Ranking nanobody variants against a phage protein

The target is a phage protein, or possibly one domain of it: MSKNNKIAMTVAGVDLTFEPNKTAFNNLINEMTLTNKVAPMATYLGRIVAAESKEALNQLLDQYPGCEMQIVEKVNEIYSPKLEIEVKN

The starting binder is a 122-residue nanobody: EVQLVESGGGVVQPGGSLRLSCAASGFSLSIANTYWYRQAAGIERELIASITRDGTTTYVDSVKGRFTISRDNSENTMYLQMNSLRAEDTGLYYCAALEVRGYSIFDFHDYWGQGTLVTVSS

Predicted complex (target, then binder):
């Protein structure tokens, strides 16, 4: 069974919970194009949002155009963090 | 330095075929999503075919069954096979690539080719 990987955050005073997974993350990458980057991010958030947060997320996306980019960035800081990588001789 | 160089455009009669090539240098196509766009006169550039880094292909309805996108990673080259060409396929064809470096939306690297002209004339 998968471990609990819930990510809780507050966005403009609204509490949200997300449950990211590898399939949803890969779909985000595969759905982006040079001319369409933001819509795949909103779709990704809809796939990973916890059921209790879904309506609140949709209201935020309607009220604050572009906020999906900021939310995805925060989710990815936790789910897909930048690693320290050193190349050895 | 990254470059995408298209070739294979030309003049062809309706019903004919052309194969476009897009040679990449400075990065590997295997780590990018890659695309063909086209631009007819007076129209915005439109996406017509894509192949993701994991090999998934997608086409717009107007080219499905007639065009095939493919990639040869050993040659670092992407192709568009265009069959059953029609007058409305006339336009400037661009290859393009999107390199996504993981976890930041600000770490996108967009690359465009110069375009190759396809003319389908009766």
């Amino acid at each position: 069974m998968s471990k609990n990987n819930k990510i809780a955050m507050t966005v403009a005073g609204v509490d949200l919970t997300f449950e990211p997974n590898k399939t949803a993350f890969n779909n985000l990458i595969n759905e982006m194009t040079l001319t369409n980057k933001v819509a795949p991010m909103a779709t990704y958030l809809g796939r990973i949002v916890a059921a209790e947060s879904k309506e609140a997320l949709n209201q935020l996306l309607d009220q604050y155009p572009g906020c999906e980019m900021q939310i995805v960035e925060k989710v990815n800081e936790i789910y897909s963090p930048k690693l320290e990588i050193e190349v050895k001789n | 330095e990254v470059q995408l160089v298209e070739s294979g455009g030309g003049v062809v009669q309706p019903g004919g075929s052309l194969r476009l090539s897009c040679a990449a240098s400075g990065f590997s196509l295997s780590i990018a999503n890659t695309y063909w766009y086209r631009q007819a006169a007076g129209i915005e550039r439109e996406l017509i075919a894509s192949i993701t880094r994991d090999g998934t292909t997608t086409y717009v309805d107007s080219v499905k069954g007639r065009f095939t996108i493919s990639r040869d990673n050993s040659e670092n080259t992407m192709y568009l096979q265009m069959n059953s060409l029609r007058a409305e396929d006339t336009g400037l064809y661009y290859c393009a690539a999107l390199e996504v470096r993981g976890y930041s939306i600000f770490d996108f690297h967009d690359y465009w080719g110069q375009g190759t002209l396809v003319t389908v004339s009766s």

Residues are numbered sequentially along each chain, not by an antibody scheme. The target site includes a loop from Met32 to Thr35, flanked by helical residues such as Phe25, Leu28, Ile29, Asn30, Lys37 and Met41. It extends to a helical stretch carrying Val72, Glu73, Asn76 and Glu77, and on to Ser80. All structures and outcomes here are computed, with no experiment behind them.

Each candidate applies a few swaps to the parent sequence, the best design so far. Swaps always refer to the nanobody.

The first candidate combines Y35K, F106L and Y111F. Tyr35 in CDR1 hydrogen-bonds to the backbone of target Met32 and lies against Thr33 and Leu34. In CDR3, Phe106 rests on target Glu73 and Tyr111 grazes Leu34. The candidate scores far below the parent, with no reliable pose. Replacing a loop-contacting ring with charged lysine is a plausible cause, though no swap is isolated.

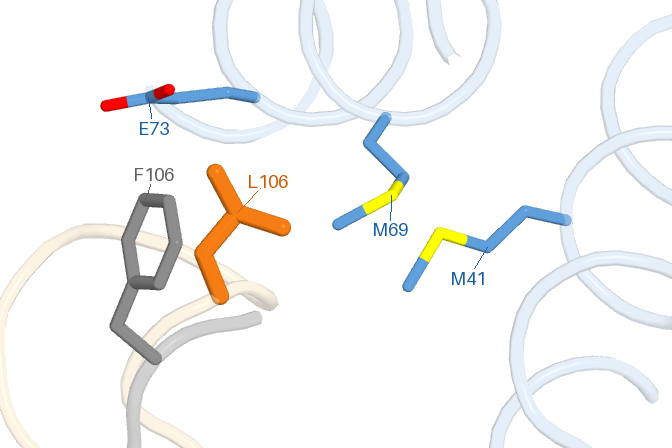
F106L beside target Met41, Met69 and Glu73, with the old side chain gray, the new one orange and target residues blue. Each close-up shows one of several predicted models, with close polar atoms joined by dashes; the text counts only contacts that most of the models share.

Next come R53K, A96I and S104F. Arg53 in CDR2 leans on target Ile29, Ala96 meets target Leu34, and Ser104 just reaches target Glu73. The predicted effect is strongly negative, and the complex cannot be placed with confidence. The larger residues at 96 and 104 may crowd the interface.

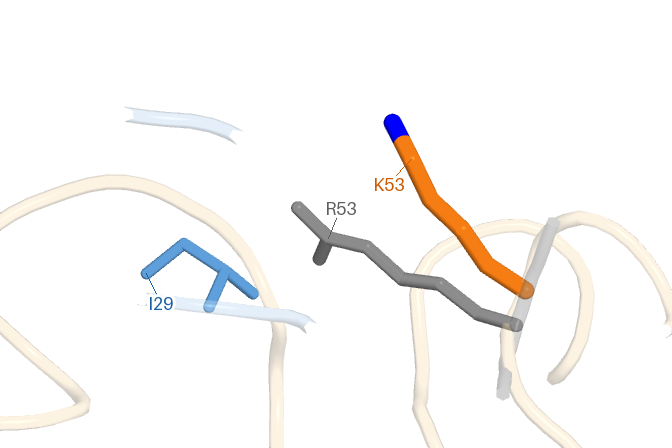
R53K next to target Ile29.

Y35Q and Y103L replace the tyrosine on the target loop and a CDR3 tyrosine that contacts target Ser80. Predicted binding is about unchanged. Gln35 sits against target Thr33 and hydrogen-bonds to the Leu34 backbone, so glutamine may preserve enough of tyrosine's polar role. The parent sequence stays.

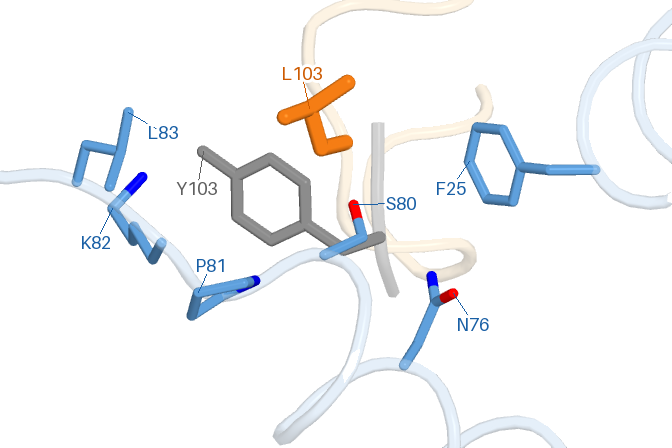
Y103L near target Phe25, Asn76 and Ser80.

Y35P with Y111F changes the same loop-binding tyrosine and the light contact with target Leu34. This is a poorer predicted binder, without a dependable pose. Proline cannot donate a hydrogen bond and may distort the nanobody's strand.

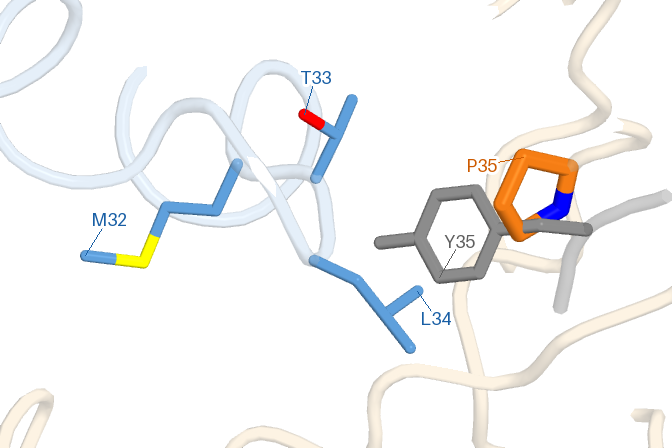
Y35P facing target Met32, Thr33 and Leu34.

N33L, L98Y and Y103R alter a hydrogen bond to the backbone of target Ile29, packing against Met32 and contact with Ser80, respectively. The modelled interface deteriorates sharply. No trustworthy structure shows why, but leucine's side chain cannot replace the hydrogen bond made by Asn33.

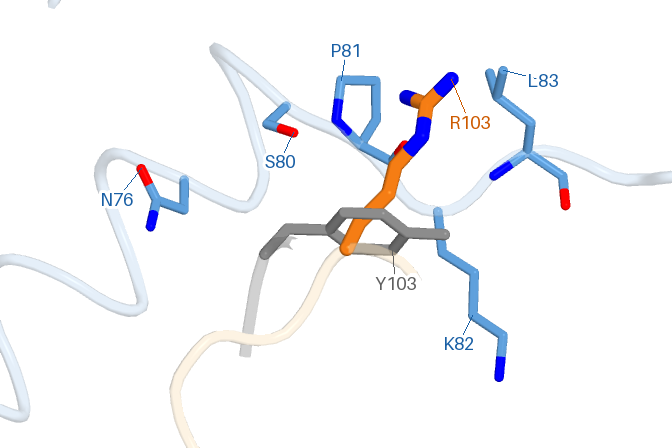
Y103R laid onto the parent's pose, near target Asn76, Ser80 and Lys82.

Another candidate carries T52H, A97I and L98W. Thr52 touches target Asn30, Ala97 skims target Leu34, and Leu98 lies on target Met32. It scores far below the parent and has no convincing pose. Every swap adds bulk, perhaps more than fits around the target loop.

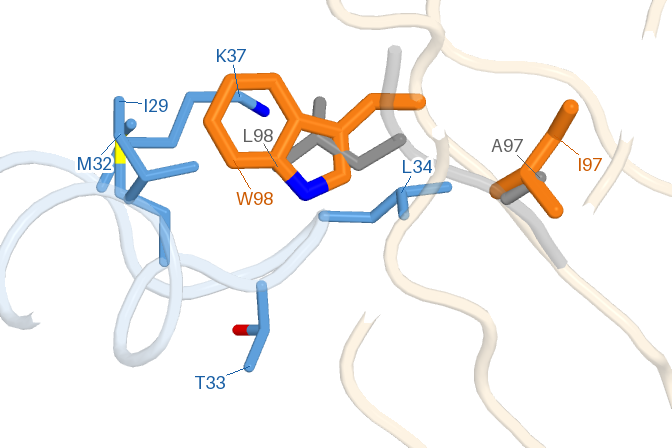
L98W and A97I laid onto the parent's pose, by target Met32, Leu34 and Lys37.

Y35N and T52H revisit the tyrosine on target Met32 through Leu34 and the threonine on Asn30. The pair is predicted to weaken binding greatly, leaving the pose uncertain. Asparagine may be too short to do what glutamine does, or the histidine may be responsible.

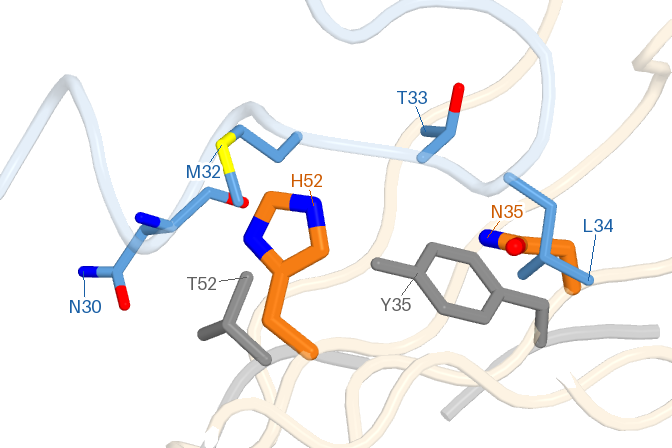
Y35N and T52H with target Asn30 and Met32 through Leu34.

L98I, S104L and F108G all fall in CDR3, where Leu98 and Phe108 contact target Met32 and Ser104 brushes target Glu73. The result is roughly level with the parent, which is kept. Leu104 and Gly108 make no lasting contact, while Ile98 meets target Thr33 and Leu34. The binder's Ile105 picks up target Ile29 and Met32, possibly compensating for the missing ring.

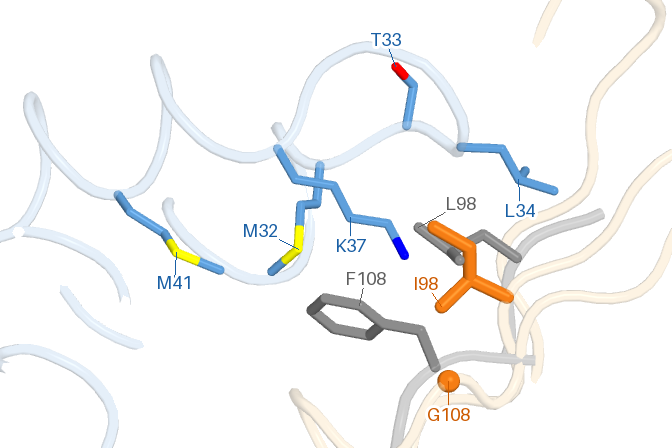
L98I and F108G near target Met32 through Leu34, Lys37 and Met41.

R53A and Y111R replace the arginine on target Ile29 and the tyrosine at the edge of Leu34. The predicted effect is negative, and no firm pose emerges. Alanine may give up useful packing, or the new arginine may sit poorly near positively charged target Lys37.

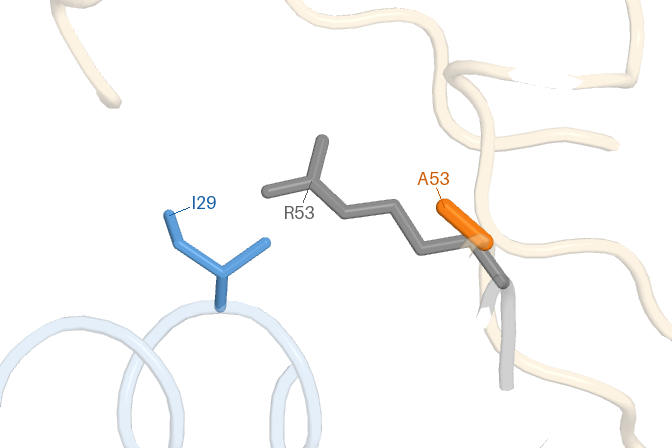
R53A opposite target Ile29.

I105L and F108W change CDR3 residues that rest on target Met41 and Met32, respectively. This candidate is a far better predicted binder and becomes the parent sequence. Trp108 spreads across target Phe25, Leu28, Ile29 and Met32, while Leu105 meets target Val72 and hydrogen-bonds through its backbone to Glu73. The broad indole probably covers this hydrophobic patch well, but the swaps share the credit.

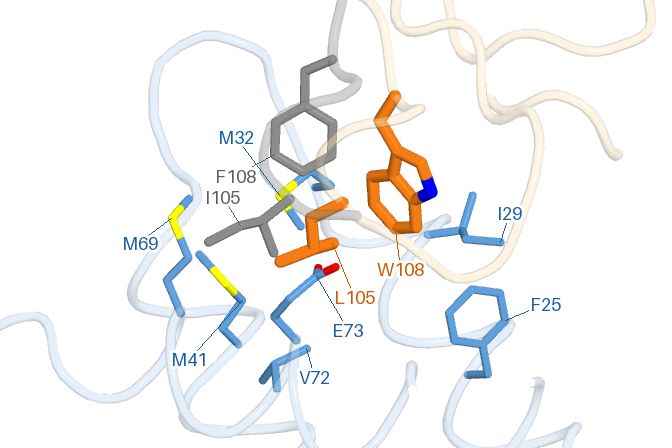
F108W and I105L against target Phe25, Ile29, Met32, Val72 and Glu73.

R53W and W108L then replace the arginine on target Ile29 and the tryptophan on that patch. The modelled interface deteriorates badly, with no credible pose. Leucine offers less surface to the patch, and tryptophan may be too bulky at 53.

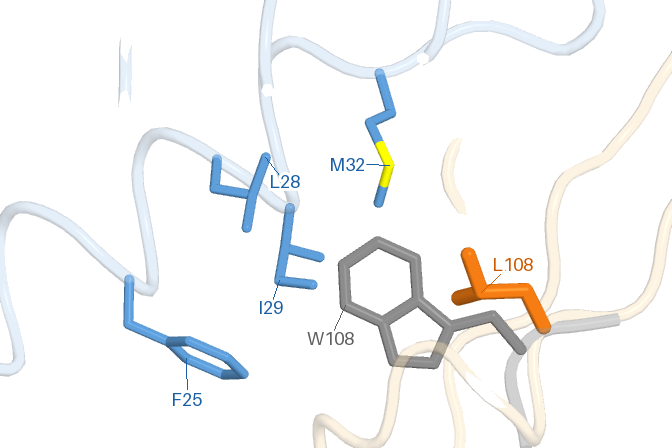
W108L over target Phe25, Leu28, Ile29 and Met32.

L29I, T57I and F106K follow. The binder's Leu29 and Thr57 have no persistent target contact, while Phe106 lies against target Glu73. The set is predicted to strengthen binding, and all three swaps enter the parent sequence. Neither isoleucine engages the target, and Lys106 only brushes target Glu73 and Glu77. Leu98 adds packing against target Leu34, and Leu105 against Glu73. Lysine may suit the acidic surroundings, though such light contacts do not settle the cause.

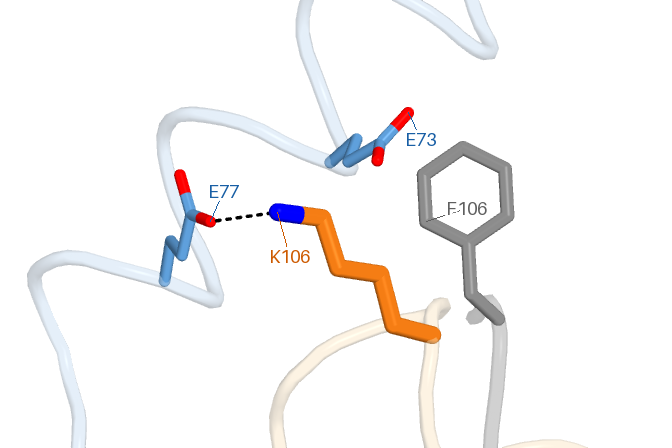
F106K near target Glu73 and Glu77.

K106R and Y111A replace that lysine by the glutamates and the tyrosine grazing target Leu34. The candidate scores below the parent. Arg106 still skims target Glu73, and Ala111 target Leu34. With the charge preserved and the contacts so similar, the drop has no clear explanation.

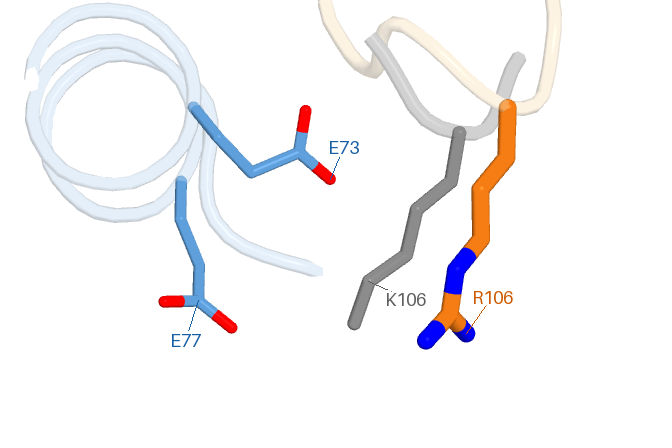
K106R beside target Glu73 and Glu77.

Y103F, K106H and H109D come together. In the current parent, Tyr103 contacts target Phe25, Tyr79 and Ser80, and its backbone hydrogen-bonds to Asn76. Lys106 borders the target's glutamates, and His109 has no regular partner. The predicted effect is negative. The pose shifts, Phe103 moves onto the target's hydrophobic patch, and Leu105 loses target Met41 and Val72, while His106 and Asp109 hold no contact. The relocated ring may disturb the rest of CDR3.

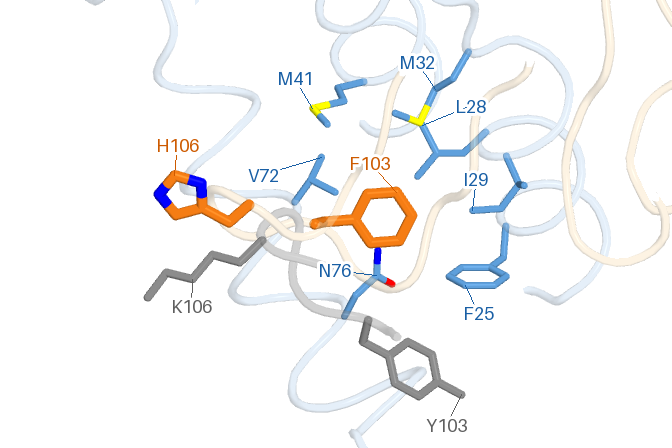
Y103F and K106H near target Phe25, Ile29, Met32 and Asn76, with the parent laid onto the new pose.

Y103F returns with S104T and W108F, where Ser104 grazes target Asn76 and Trp108 covers the patch. This combination is predicted to weaken binding. The pose again shifts, with Phe103 on target Phe25, Leu28 and Ile29, Phe108 on Met32, Lys37 and Met41, and Thr104 on Glu73. The binder's Asp107 gains a salt bridge to target Lys82, but Leu105 again loses Met41 and Val72. The rings may be competing for one surface.

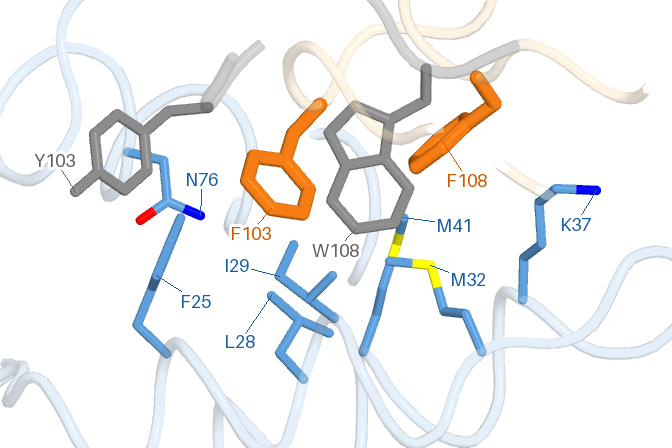
Y103F and W108F among target Phe25, Ile29, Met32 and Met41, with the parent laid onto the new pose.

Y103G and S104N remove the ring by target Tyr79 and Ser80 and change the serine near Asn76. The predicted effect is about neutral, so the parent remains. Gly103 keeps the backbone hydrogen bond to target Asn76, and Asn104 makes only glancing contacts. Backbone placement may matter more at 103 than the ring does.

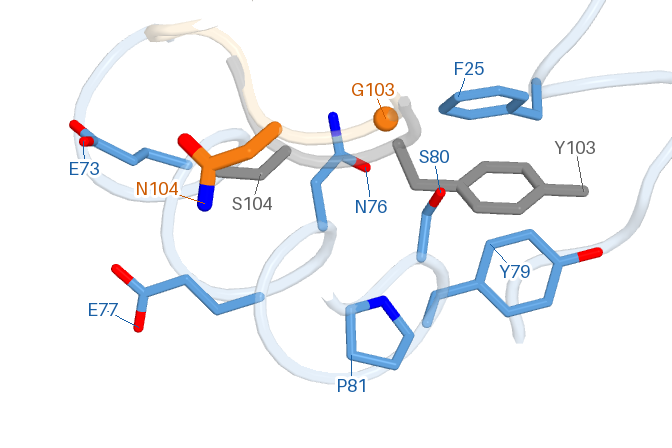
Y103G and S104N by target Asn76, Glu77, Tyr79 and Ser80.

A97E and Y103W change the alanine skimming target Leu34 and the same tyrosine. The outcome is a poorer predicted binder. Trp103 reaches target Leu28 and Ile29 and hydrogen-bonds to the Ser80 backbone, but the bond to Asn76 is gone and Leu105 loses its packing against target Val72 and Glu73. This resembles the Phe103 variants, although the charge on Glu97, still barely in contact, could also contribute.

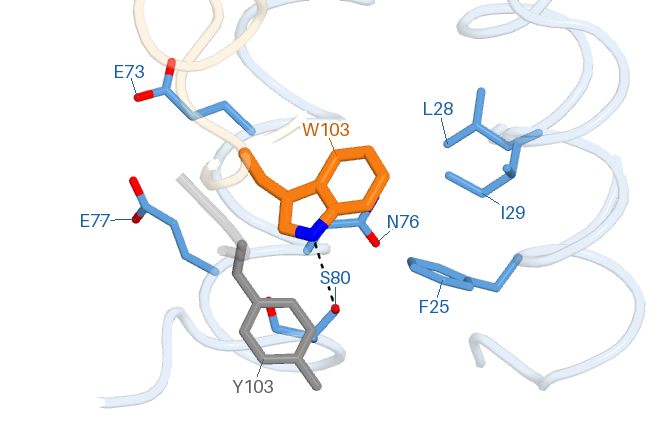
Y103W near target Phe25, Ile29, Asn76 and Ser80, with the parent laid onto the new pose.

W108L and D110Y replace the tryptophan on the patch and an aspartate that touches target Leu34 and forms a salt bridge with Lys37. The candidate scores far below the parent. Leu108 retains only target Met32, and Tyr110 lies against target Leu34 and Lys37 without the charge pairing. Losing hydrophobic coverage and the salt bridge together is the likely cost.

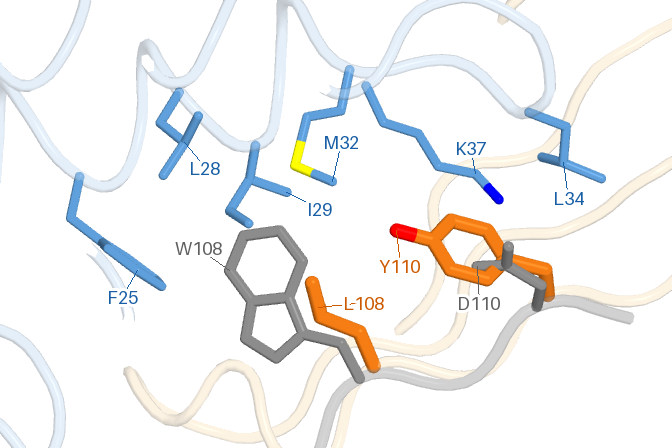
W108L and D110Y with target Phe25, Met32, Leu34 and Lys37.

T52N and W108F change the threonine on target Asn30 and, again, the tryptophan. Predicted binding holds about steady, and the parent is retained. Asn52 hydrogen-bonds to the backbone of target Asn30, and Phe108 keeps target Phe25 and Met32. A smaller ring may suffice here, or the new hydrogen bond may offset a loss.

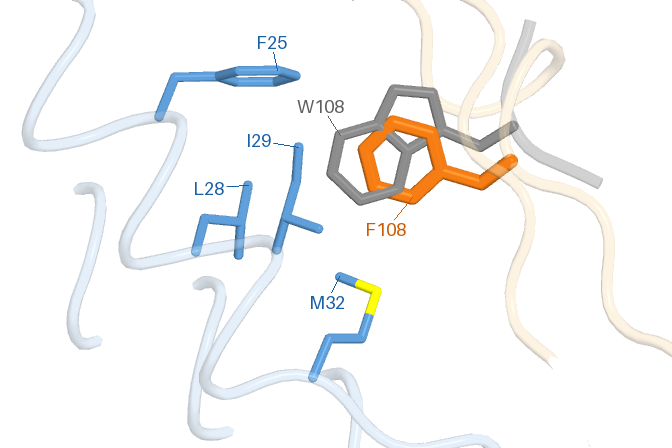
W108F over target Phe25, Leu28, Ile29 and Met32.

The best design overall carries L29I, T57I, I105L, F106K and F108W. It scores far above the start, and its predicted interface is moderately confident. Its sequence is: EVQLVESGGGVVQPGGSLRLSCAASGFSISIANTYWYRQAAGIERELIASITRDGTITYVDSVKGRFTISRDNSENTMYLQMNSLRAEDTGLYYCAALEVRGYSLKDWHDYWGQGTLVTVSS

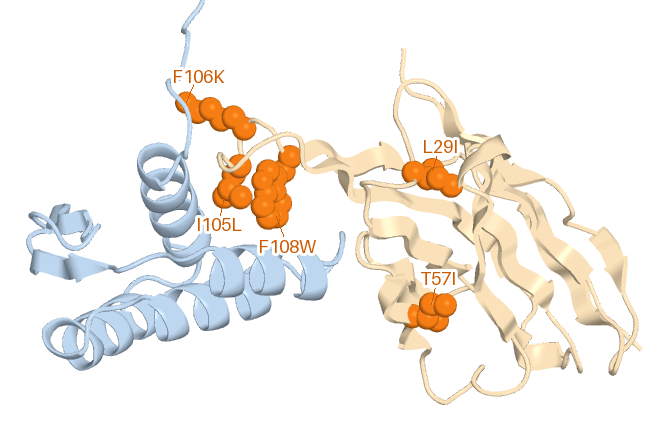
The final complex, with the target pale blue, the binder pale orange and side chains that differ from the start as orange spheres.

The predictions favor a binder that holds the target's loop while covering the neighboring hydrophobic patch. In CDR3, that means Trp108 over target Phe25, Leu28, Ile29 and Met32, paired with Leu105 against target Met41, Val72 and Glu73. Phenylalanine at 108 keeps pace in one combination, whereas both leucine variants fall far behind. The best design also places Lys106 near the target's glutamates and keeps Asp110 opposite target Lys37.

Along the target's loop and the helix before it, the favored model uses hydrogen bonds from the binder's Asn33, Tyr35, Tyr37 and Asp54, supported by packing from Arg53, Leu98 and Trp112. Glutamine appears tolerable at 35. At 103, the predictions favor a residue that preserves the backbone bond to target Asn76, as tyrosine and glycine do, over phenylalanine or tryptophan, which drift onto the patch. They also disfavor candidates with added bulk at 96 to 98, histidine at 52, a replacement for Arg53, or lysine, proline or asparagine at 35. Because every candidate combines swaps, each of these preferences remains an inference.